# Minibinder design against a UDP-glucose/GDP-mannose dehydrogenase domain protein

The target was a UDP-glucose/GDP-mannose dehydrogenase C-terminal domain-containing protein from Viridiplantae.

Target sequence: MRPLPTSMAGVSRVSPVSFLNAKPSIAIFLLRMVSAMFNTIRNKKIAMLGFAFKKDTGDTRETPAIDVGKGLIEDGAQLAIYDPQVKEDQIAYDMEGMMGNITCYKTAKEALQDAHAVTIMTEWDEFKSYDWKEIYDVMQKPAFVFDGRLILDHDHLREIGFIVYALGKPIDPFIKSAEGA

Starting binder: EMSFEDMMVMYFGILGKMNISDDLKTRMFQLLMDIVQEWEDGNLTFTKSSLDSLISDLEDFQKDAKENDPDYNDDLDDLIDDVIDYLEDIKDAI

Computed backbone of the complex, before any changes:
């Protein structure tokens, strides 16, 4: 076994499956990877498209956008939020006084201007209809897309030049497939 | 003892600090992301088949970039080798 780089002594196994409810855990892991890439995400603009729990509502109860947003801000990022229906006063309530690091935008393109990454947190249909090449052109490079709702055309995004991550299938605590092939 | 998550965070960090072209960074970041994606799609595991595919993609990138990109350097080459070795260690353990 070849030694692993830097301080890797003793690493030999992937950790056992621990994440039957793991969508928040995967989001935090992805944030750690983005943070490592930049040495810090301090003062980096990270766009969040969608804040509602689901499309066609302004309801934010149980939205993962709250925990992901708090994590980004705690790491020092500047969070740029666009949601077609959730109002800024609801976001301010949900984010508990973190608005000093949040800007709410009226369009997705404004939120994405100079952003280093975009997270798709709500499955709004309009996000599928955007000109993602134009969006790519206004983002910082390398540009990351984290599609948390599996709604975008990932092959097309890769062809444009985005680095793409799609969250896997929703975790069903009863059914886990061995995806191994 | 480092978990798979800790290893991937380390690889992202090493790559992010490299002085190489945006094209090489984008391509290698996508390969690292593909590893995480396959792991997550496999319910936080791998198969030998999925690891073989990931290793092949890394080897293809390494060969193509080494032959065709003047910005390719020893640091990127070492990173790719280390990632391949890690995936092979995982494969040998399953």
């Amino acid at each position: 076994m070849r030694p692993l780089p830097t301080s890797m002594a003793g690493v030999s196994r992937v950790s056992p499956v621990s994440f039957l409810n793991a969508k928040p855990s995967i989001a935090i892991f992805l944030l750690r990877m983005v943070s490592a890439m930049f040495n810090t995400i301090r003062n980096k603009k990270i766009a969040m498209l969608g804040f509602a729990f689901k499309k066609d509502t302004g309801d934010t109860r149980e939205t993962p956008a709250i925990d992901v947003g708090k994590g980004l801000i705690e790491d020092g990022a500047q969070l740029a939020i666009y949601d077609p229906q959730v109002k800024e006063d609801q976001i301010a309530y949900d984010m508990e006084g973190m608005m000093g690091n949040i800007t709410c935008y009226k369009t997705a393109k404004e939120a994405l201007q100079d952003a280093h990454a975009v997270t798709i947190m709500t499955e709004w249909d309009e996000f599928k209809s955007y000109d993602w090449k134009e969006i790519y052109d206004v983002m910082q490079k390398p540009a990351f897309v984290f599609d948390g709702r599996l709604i975008l055309d990932h092959d097309h995004l890769r062809e444009i030049g985005f680095i793409v991550y799609a969250l896997g299938k929703p975790i069903d605590p009863f059914i886990k497939s061995a995806e191994g092939a | 003892e480092m978990s798979f998550e800790d290893m991937m965070v380390m690889y992202f960090g090493i790559l992010g600090k490299m002085n190489i072209s945006d094209d090489l960074k984008t391509r290698m970041f996508q390969l690292l992301m593909d590893i995480v994606q396959e792991w997550e799609d496999g319910n936080l595991t791998f198969t030998k088949s999925s690891l073989d595919s990931l290793i092949s993609d890394l080897e293809d990138f390494q060969k193509d970039a080494k032959e065709n990109d003047p910005d390719y350097n020893d640091d990127l080459d070492d990173l790719i080798d280390d990632v391949i070795d890690y995936l092979e260690d995982i494969k040998d353990a399953i």

Every structure and binding outcome described here was computed rather than measured.

1. Alanine in place of the binder's Phe29 was predicted to render it far more potent at binding than the starting design. In helix 2, the phenylalanine had lain against target Met37, Pro142, Phe144 and Ile163, of which alanine kept only Ile163. The binder shifted, bringing its Leu15 and Lys25 onto target Met37 and its Thr26 onto target Gly161. The bulky ring may have prevented a better overall fit. Ala29 was carried forward.

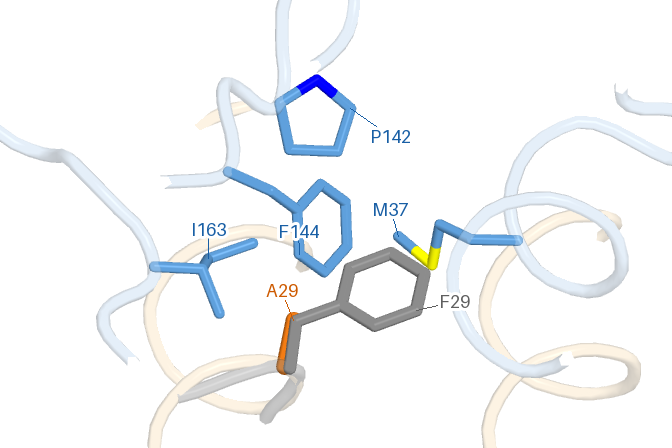
Alanine (orange) in place of binder Phe29 (gray), with target Met37, Pro142, Phe144 and Ile163 in blue. Here and below, any dashes link polar atoms that lie close in one sampled model; a bond that most other predictions lack is treated as absent in the text.

2. The next mutant had proline in place of Val36; predicted binding was greatly diminished. This helix 2 position kept target Phe29 but exchanged target Met33 for Tyr165, and binder Val9 came away from target Phe29. Proline lacks a backbone amide hydrogen and may have strained the helix in this sequence. The substitution was dropped.

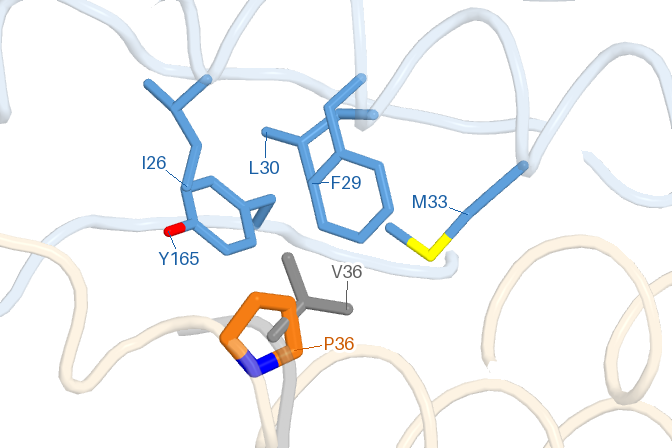
Proline in place of Val36, with target Phe29, Met33 and Tyr165.

3. With serine in place of Ala93, computed affinity turned out about unchanged. Neither residue, in helix 4, made a lasting contact with the target, and alanine stayed.

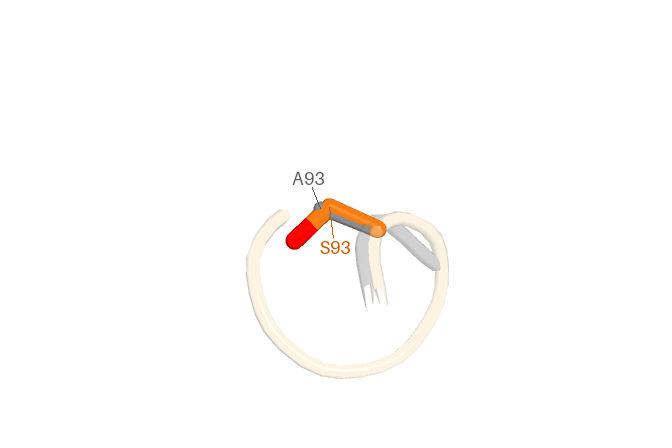
Serine in place of Ala93, with no target residue near enough to draw.

4. With glutamate in place of Asp41, predicted affinity stood roughly level with that of the best design so far. Both acids rested against target Lys169, but only aspartate hydrogen-bonded to its backbone, so that bond seemed to matter little. Asp41 was retained.

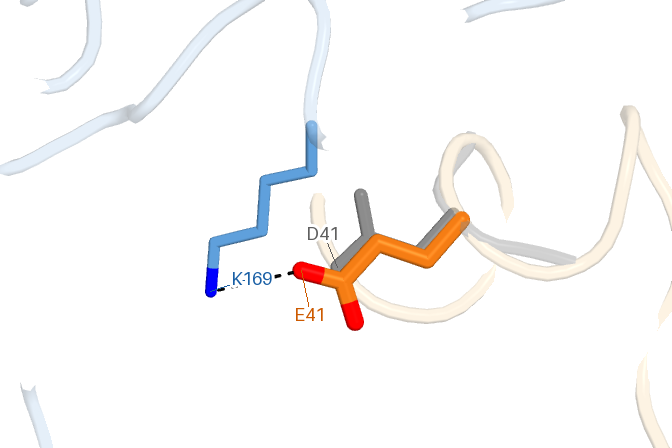
Glutamate in place of Asp41, beside target Lys169.

5. Relative to the best design so far, a variant with leucine in place of Met33 and tryptophan in place of both Glu40 and Asp41 was expected to bind far worse. Leucine kept target Met33, Ile163 and Tyr165 but lost Leu30 and Phe144. Trp40 left target Tyr165 for Lys23, Ile26 and Leu167, and Trp41 gave up the hydrogen bond to target Lys169. Poorer hydrophobic filling or the two large rings could have been responsible. None of the three was kept.

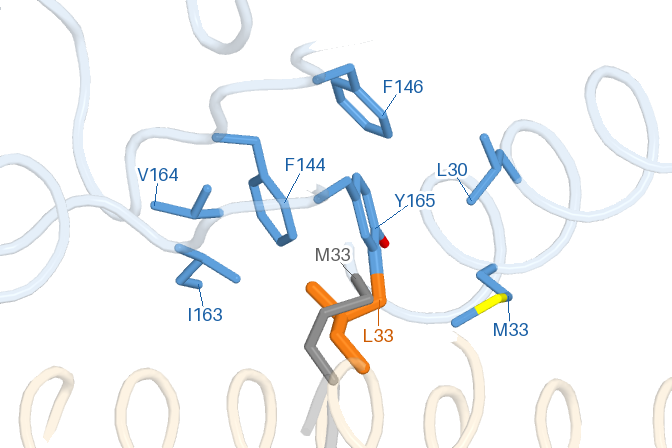
Leucine in place of binder Met33, with target Leu30, Met33, Phe144, Ile163 and Tyr165.

6. For the variant with proline in place of Val36, aspartate in place of Asn43 and glycine in place of Leu44, modelled binding improved. This time proline added target Tyr165 while keeping both of valine's partners, target Phe29 and Met33. Binder Gln30 moved its hydrogen bonding from the backbone of target Val164 to that of Arg158 and Phe162. Positions 43 and 44 made no regular target contact, but the altered loop may have helped the helix accommodate the proline that fared badly in round 2. All three were carried forward.

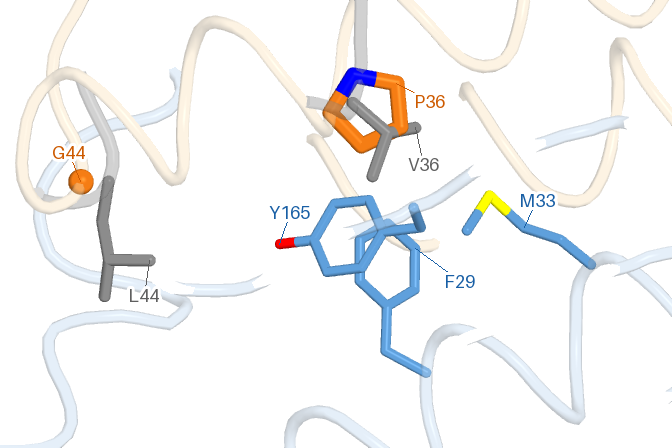
Proline in place of Val36 and glycine in place of Leu44, with target Phe29, Met33 and Tyr165.

7. Tyrosine in place of Gln37 was predicted to make the binder much less potent at binding than the best design so far. Glutamine had touched target Tyr165 and Ala166 and hydrogen-bonded to the Ala166 backbone. Tyrosine reached further, to target His154 and Arg158, and bonded to His154, but lost the backbone bond. The new contacts apparently could not replace it, and Gln37 stayed.

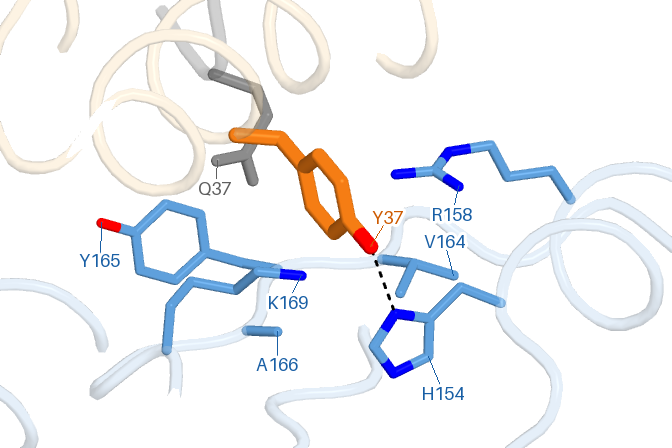
Tyrosine in place of Gln37, with target His154, Arg158, Tyr165 and Ala166.

8. This mutant had valine back in place of Pro36; computed binding was diminished. Position 36 lost target Tyr165, and binder Gln30 returned to the backbone of target Val164. Since Asp43 and Gly44 were still present, the comparison showed that proline itself was favored alongside that loop. Pro36 was retained.

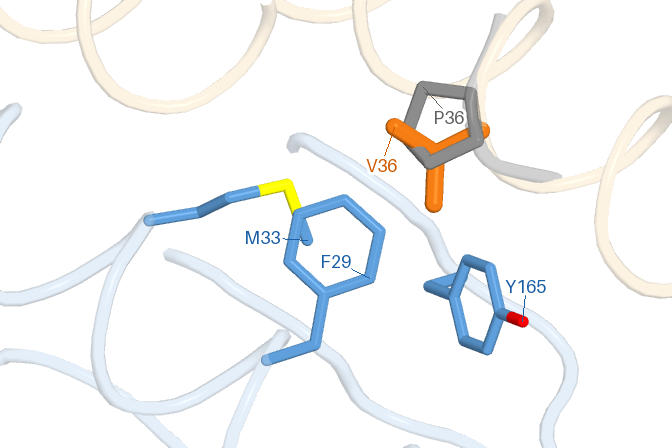
Valine in place of Pro36, with target Phe29, Met33 and Tyr165.

9. With glutamine in place of Glu40, predicted affinity turned out lower. Glutamate had leaned on target Tyr165. Glutamine kept that contact, reached target Phe19 and hydrogen-bonded to Tyr165 and the Ala166 backbone. These gains did not explain the decline, which might have reflected the lost charge or the shifted pose. The substitution was discarded.

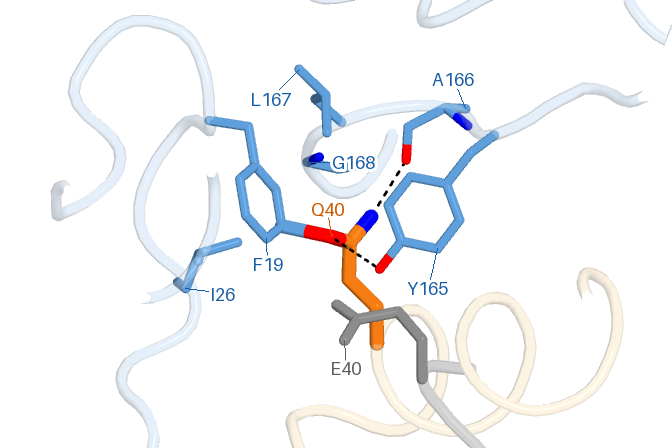
Glutamine in place of Glu40, with target Phe19, Tyr165 and Ala166.

10. Relative to the best design so far, a variant with phenylalanine in place of Val9, glutamate in place of Ser49 and leucine in place of Tyr86 was modelled to bind much worse. In helix 1, Phe9 kept valine's contact with target Arg32 and added Ala36, while the binder moved and its Phe12 lost target Phe144. Positions 49 and 86 had no stable target contacts. The larger ring may have displaced helix 1, though Leu86 could also have disturbed the binder's own fold. All three were dropped.

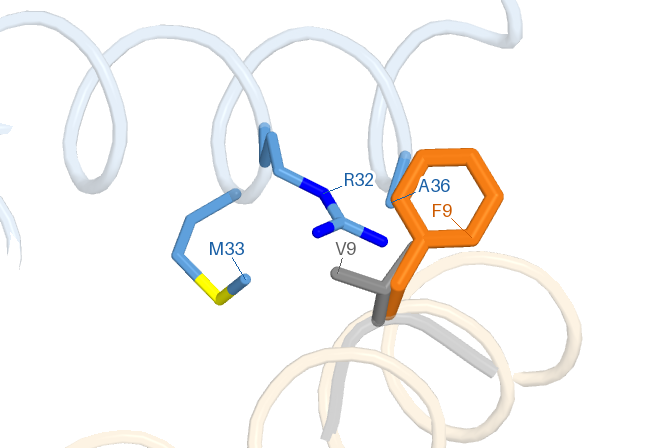
Phenylalanine in place of Val9, with target Arg32, Met33 and Ala36.

11. For the variant with tyrosine in place of Phe4, phenylalanine in place of Asp6 and proline in place of Ser49, predicted binding deteriorated sharply. Position 4 moved from target Phe29 to Phe19, and position 6 lost its salt bridge to target Arg32 without finding another partner. Pro49 did not engage the target but might have disrupted helix 3. The effects could not be separated, and none of the substitutions was kept.

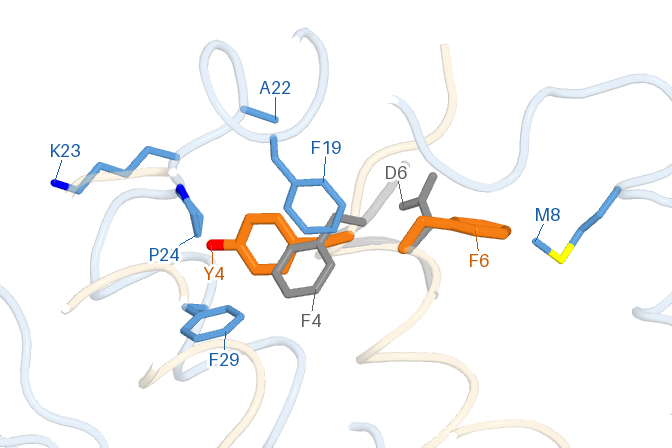
Tyrosine in place of Phe4 and phenylalanine in place of Asp6, with target Phe19 and Phe29.

12. Aspartate in place of Glu1, glycine in place of Glu40 and alanine in place of Val83 were predicted to leave the binder about as potent at binding as the best design so far. Glycine only grazed target Tyr165 and Ile171, and positions 1 and 83 formed no persistent target contacts, suggesting that glutamate's packing on Tyr165 was dispensable. Binder Gln30 switched partners as in rounds 8 and 9, so that switch alone was unlikely to explain those declines. The variant was not adopted.

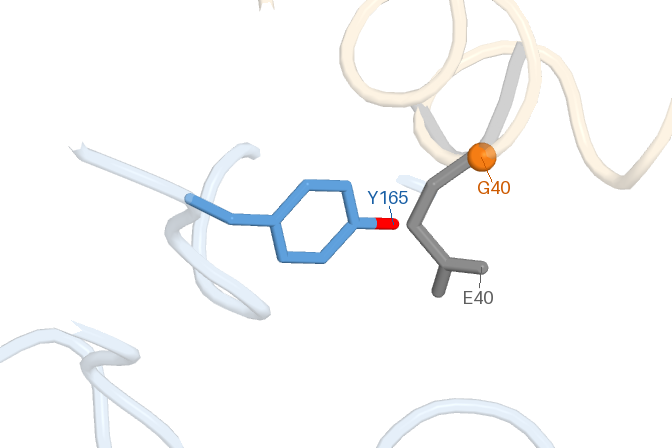
Glycine in place of Glu40, with target Tyr165.

13. This mutant had phenylalanine in place of binder Met33; modelled binding was greatly diminished. The ring kept target Met33, Phe144, Ile163 and Tyr165 and added Leu30 and Phe146, but the binder shifted and its Thr26 left target Gly161. Flexible methionine probably fitted this hydrophobic patch better than a rigid ring did, and it stayed.

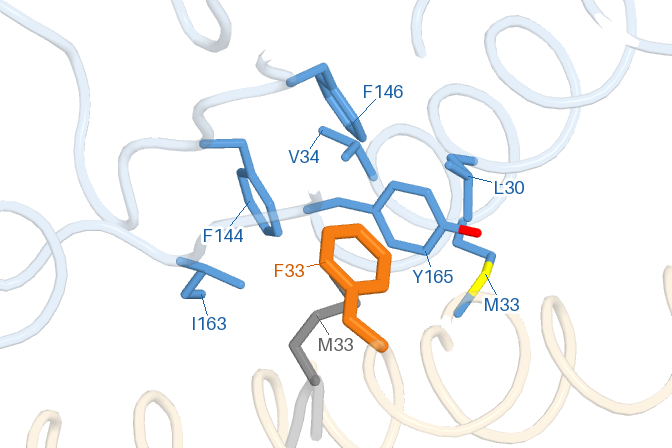
Phenylalanine in place of binder Met33, with target Leu30, Met33, Phe144, Phe146, Ile163 and Tyr165.

14. With valine in place of Met18, alanine in place of Ser50 and glutamate in place of Lys63, computed affinity turned out higher. None of these positions consistently touched the target before or after, so the contacts offered no explanation. An effect within the binder was possible, such as alanine stabilizing helix 3, but no substitution was tested alone. All three were carried forward.

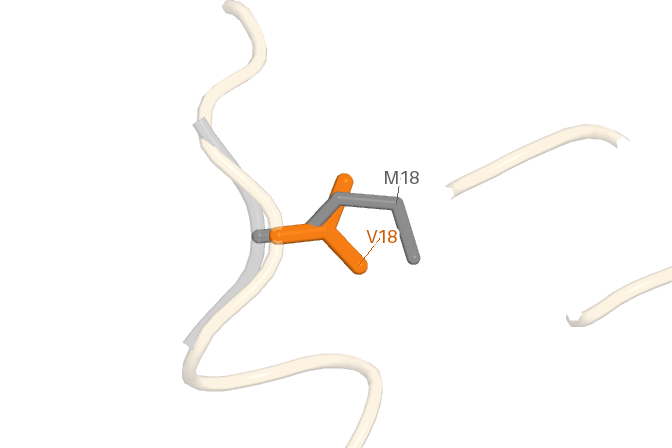
Valine in place of Met18, with no target residue near enough to draw.

15. With glutamate in place of Ser49, predicted affinity stood about level with that of the best design so far. Neither side chain engaged the target, and serine stayed. The result suggested that the loss in round 10 had come from Phe9, Leu86 or both.

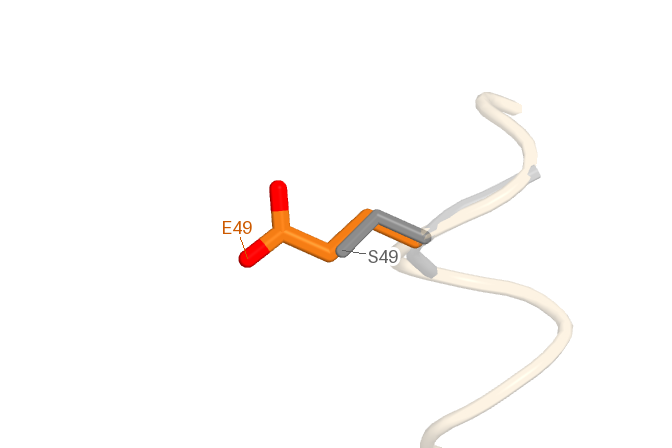
Glutamate in place of Ser49, with no target residue close enough to show.

16. Relative to the best design so far, the variant with phenylalanine in place of Gln37 was expected to bind far worse. The ring lay against target Tyr165 and Lys169 but could not hydrogen-bond to the Ala166 backbone, and binder Phe4 lost target Phe29 as the pose changed. As in round 7, the missing backbone bond was a likely cause. Gln37 was retained.

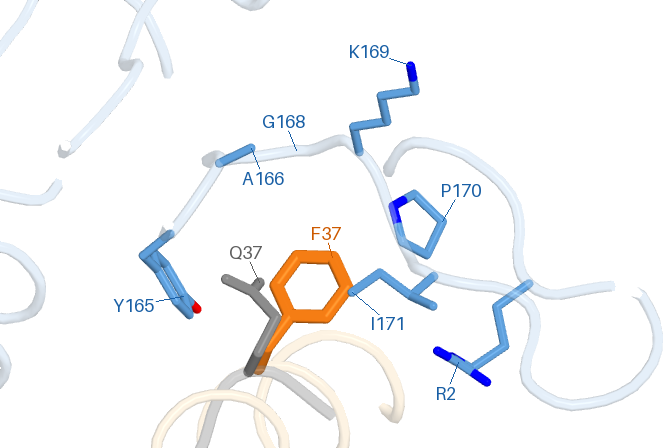
Phenylalanine in place of Gln37, with target Tyr165, Ala166 and Lys169.

The best design overall came from round 14. It carried Val18, Ala29, Pro36, Asp43, Gly44, Ala50 and Glu63, and was predicted to bind far better than the starting design, with a confidently modelled interface.

Final binder: EMSFEDMMVMYFGILGKVNISDDLKTRMAQLLMDIPQEWEDGDGTFTKSALDSLISDLEDFQEDAKENDPDYNDDLDDLIDDVIDYLEDIKDAI

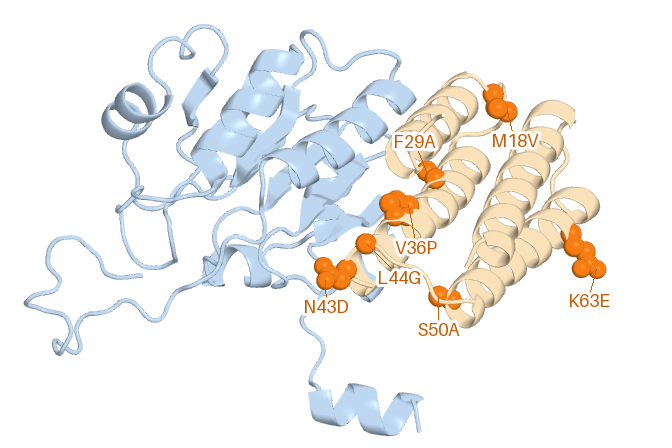
The final complex, with the target pale blue, the binder pale orange and the side chains that differ from the start as orange spheres.

The predictions favored a largely hydrophobic interface carried by binder helices 1 and 2. Binder Phe4, Met8, Val9, Pro36 and Trp39 gathered around target Phe29, while binder Phe12, Leu15 and Ala29 covered target Met37. On the binder, the preference was for a small side chain at 29, flexible methionine at 33 against target Phe144, Ile163 and Tyr165, and proline at 36 only when accompanied by the Asp43 and Gly44 loop.

The favored designs also kept polar anchors: binder Gln37 bonded to the backbone of target Ala166, binder Gln30 bonded to nearby target backbone, and binder Asp6 paired with target Arg32, although the last two were never tested individually. Binder Glu40, which bonded to the backbone of target Gly168 in the final model, was preferred over glutamine, though glycine was tolerated in one combination. The predictions argued against aromatic rings at binder positions 29, 33 and 37, even where they touched more of the target, and less certainly against added bulk at 6, 9, 40 and 41, which was tried only alongside other substitutions.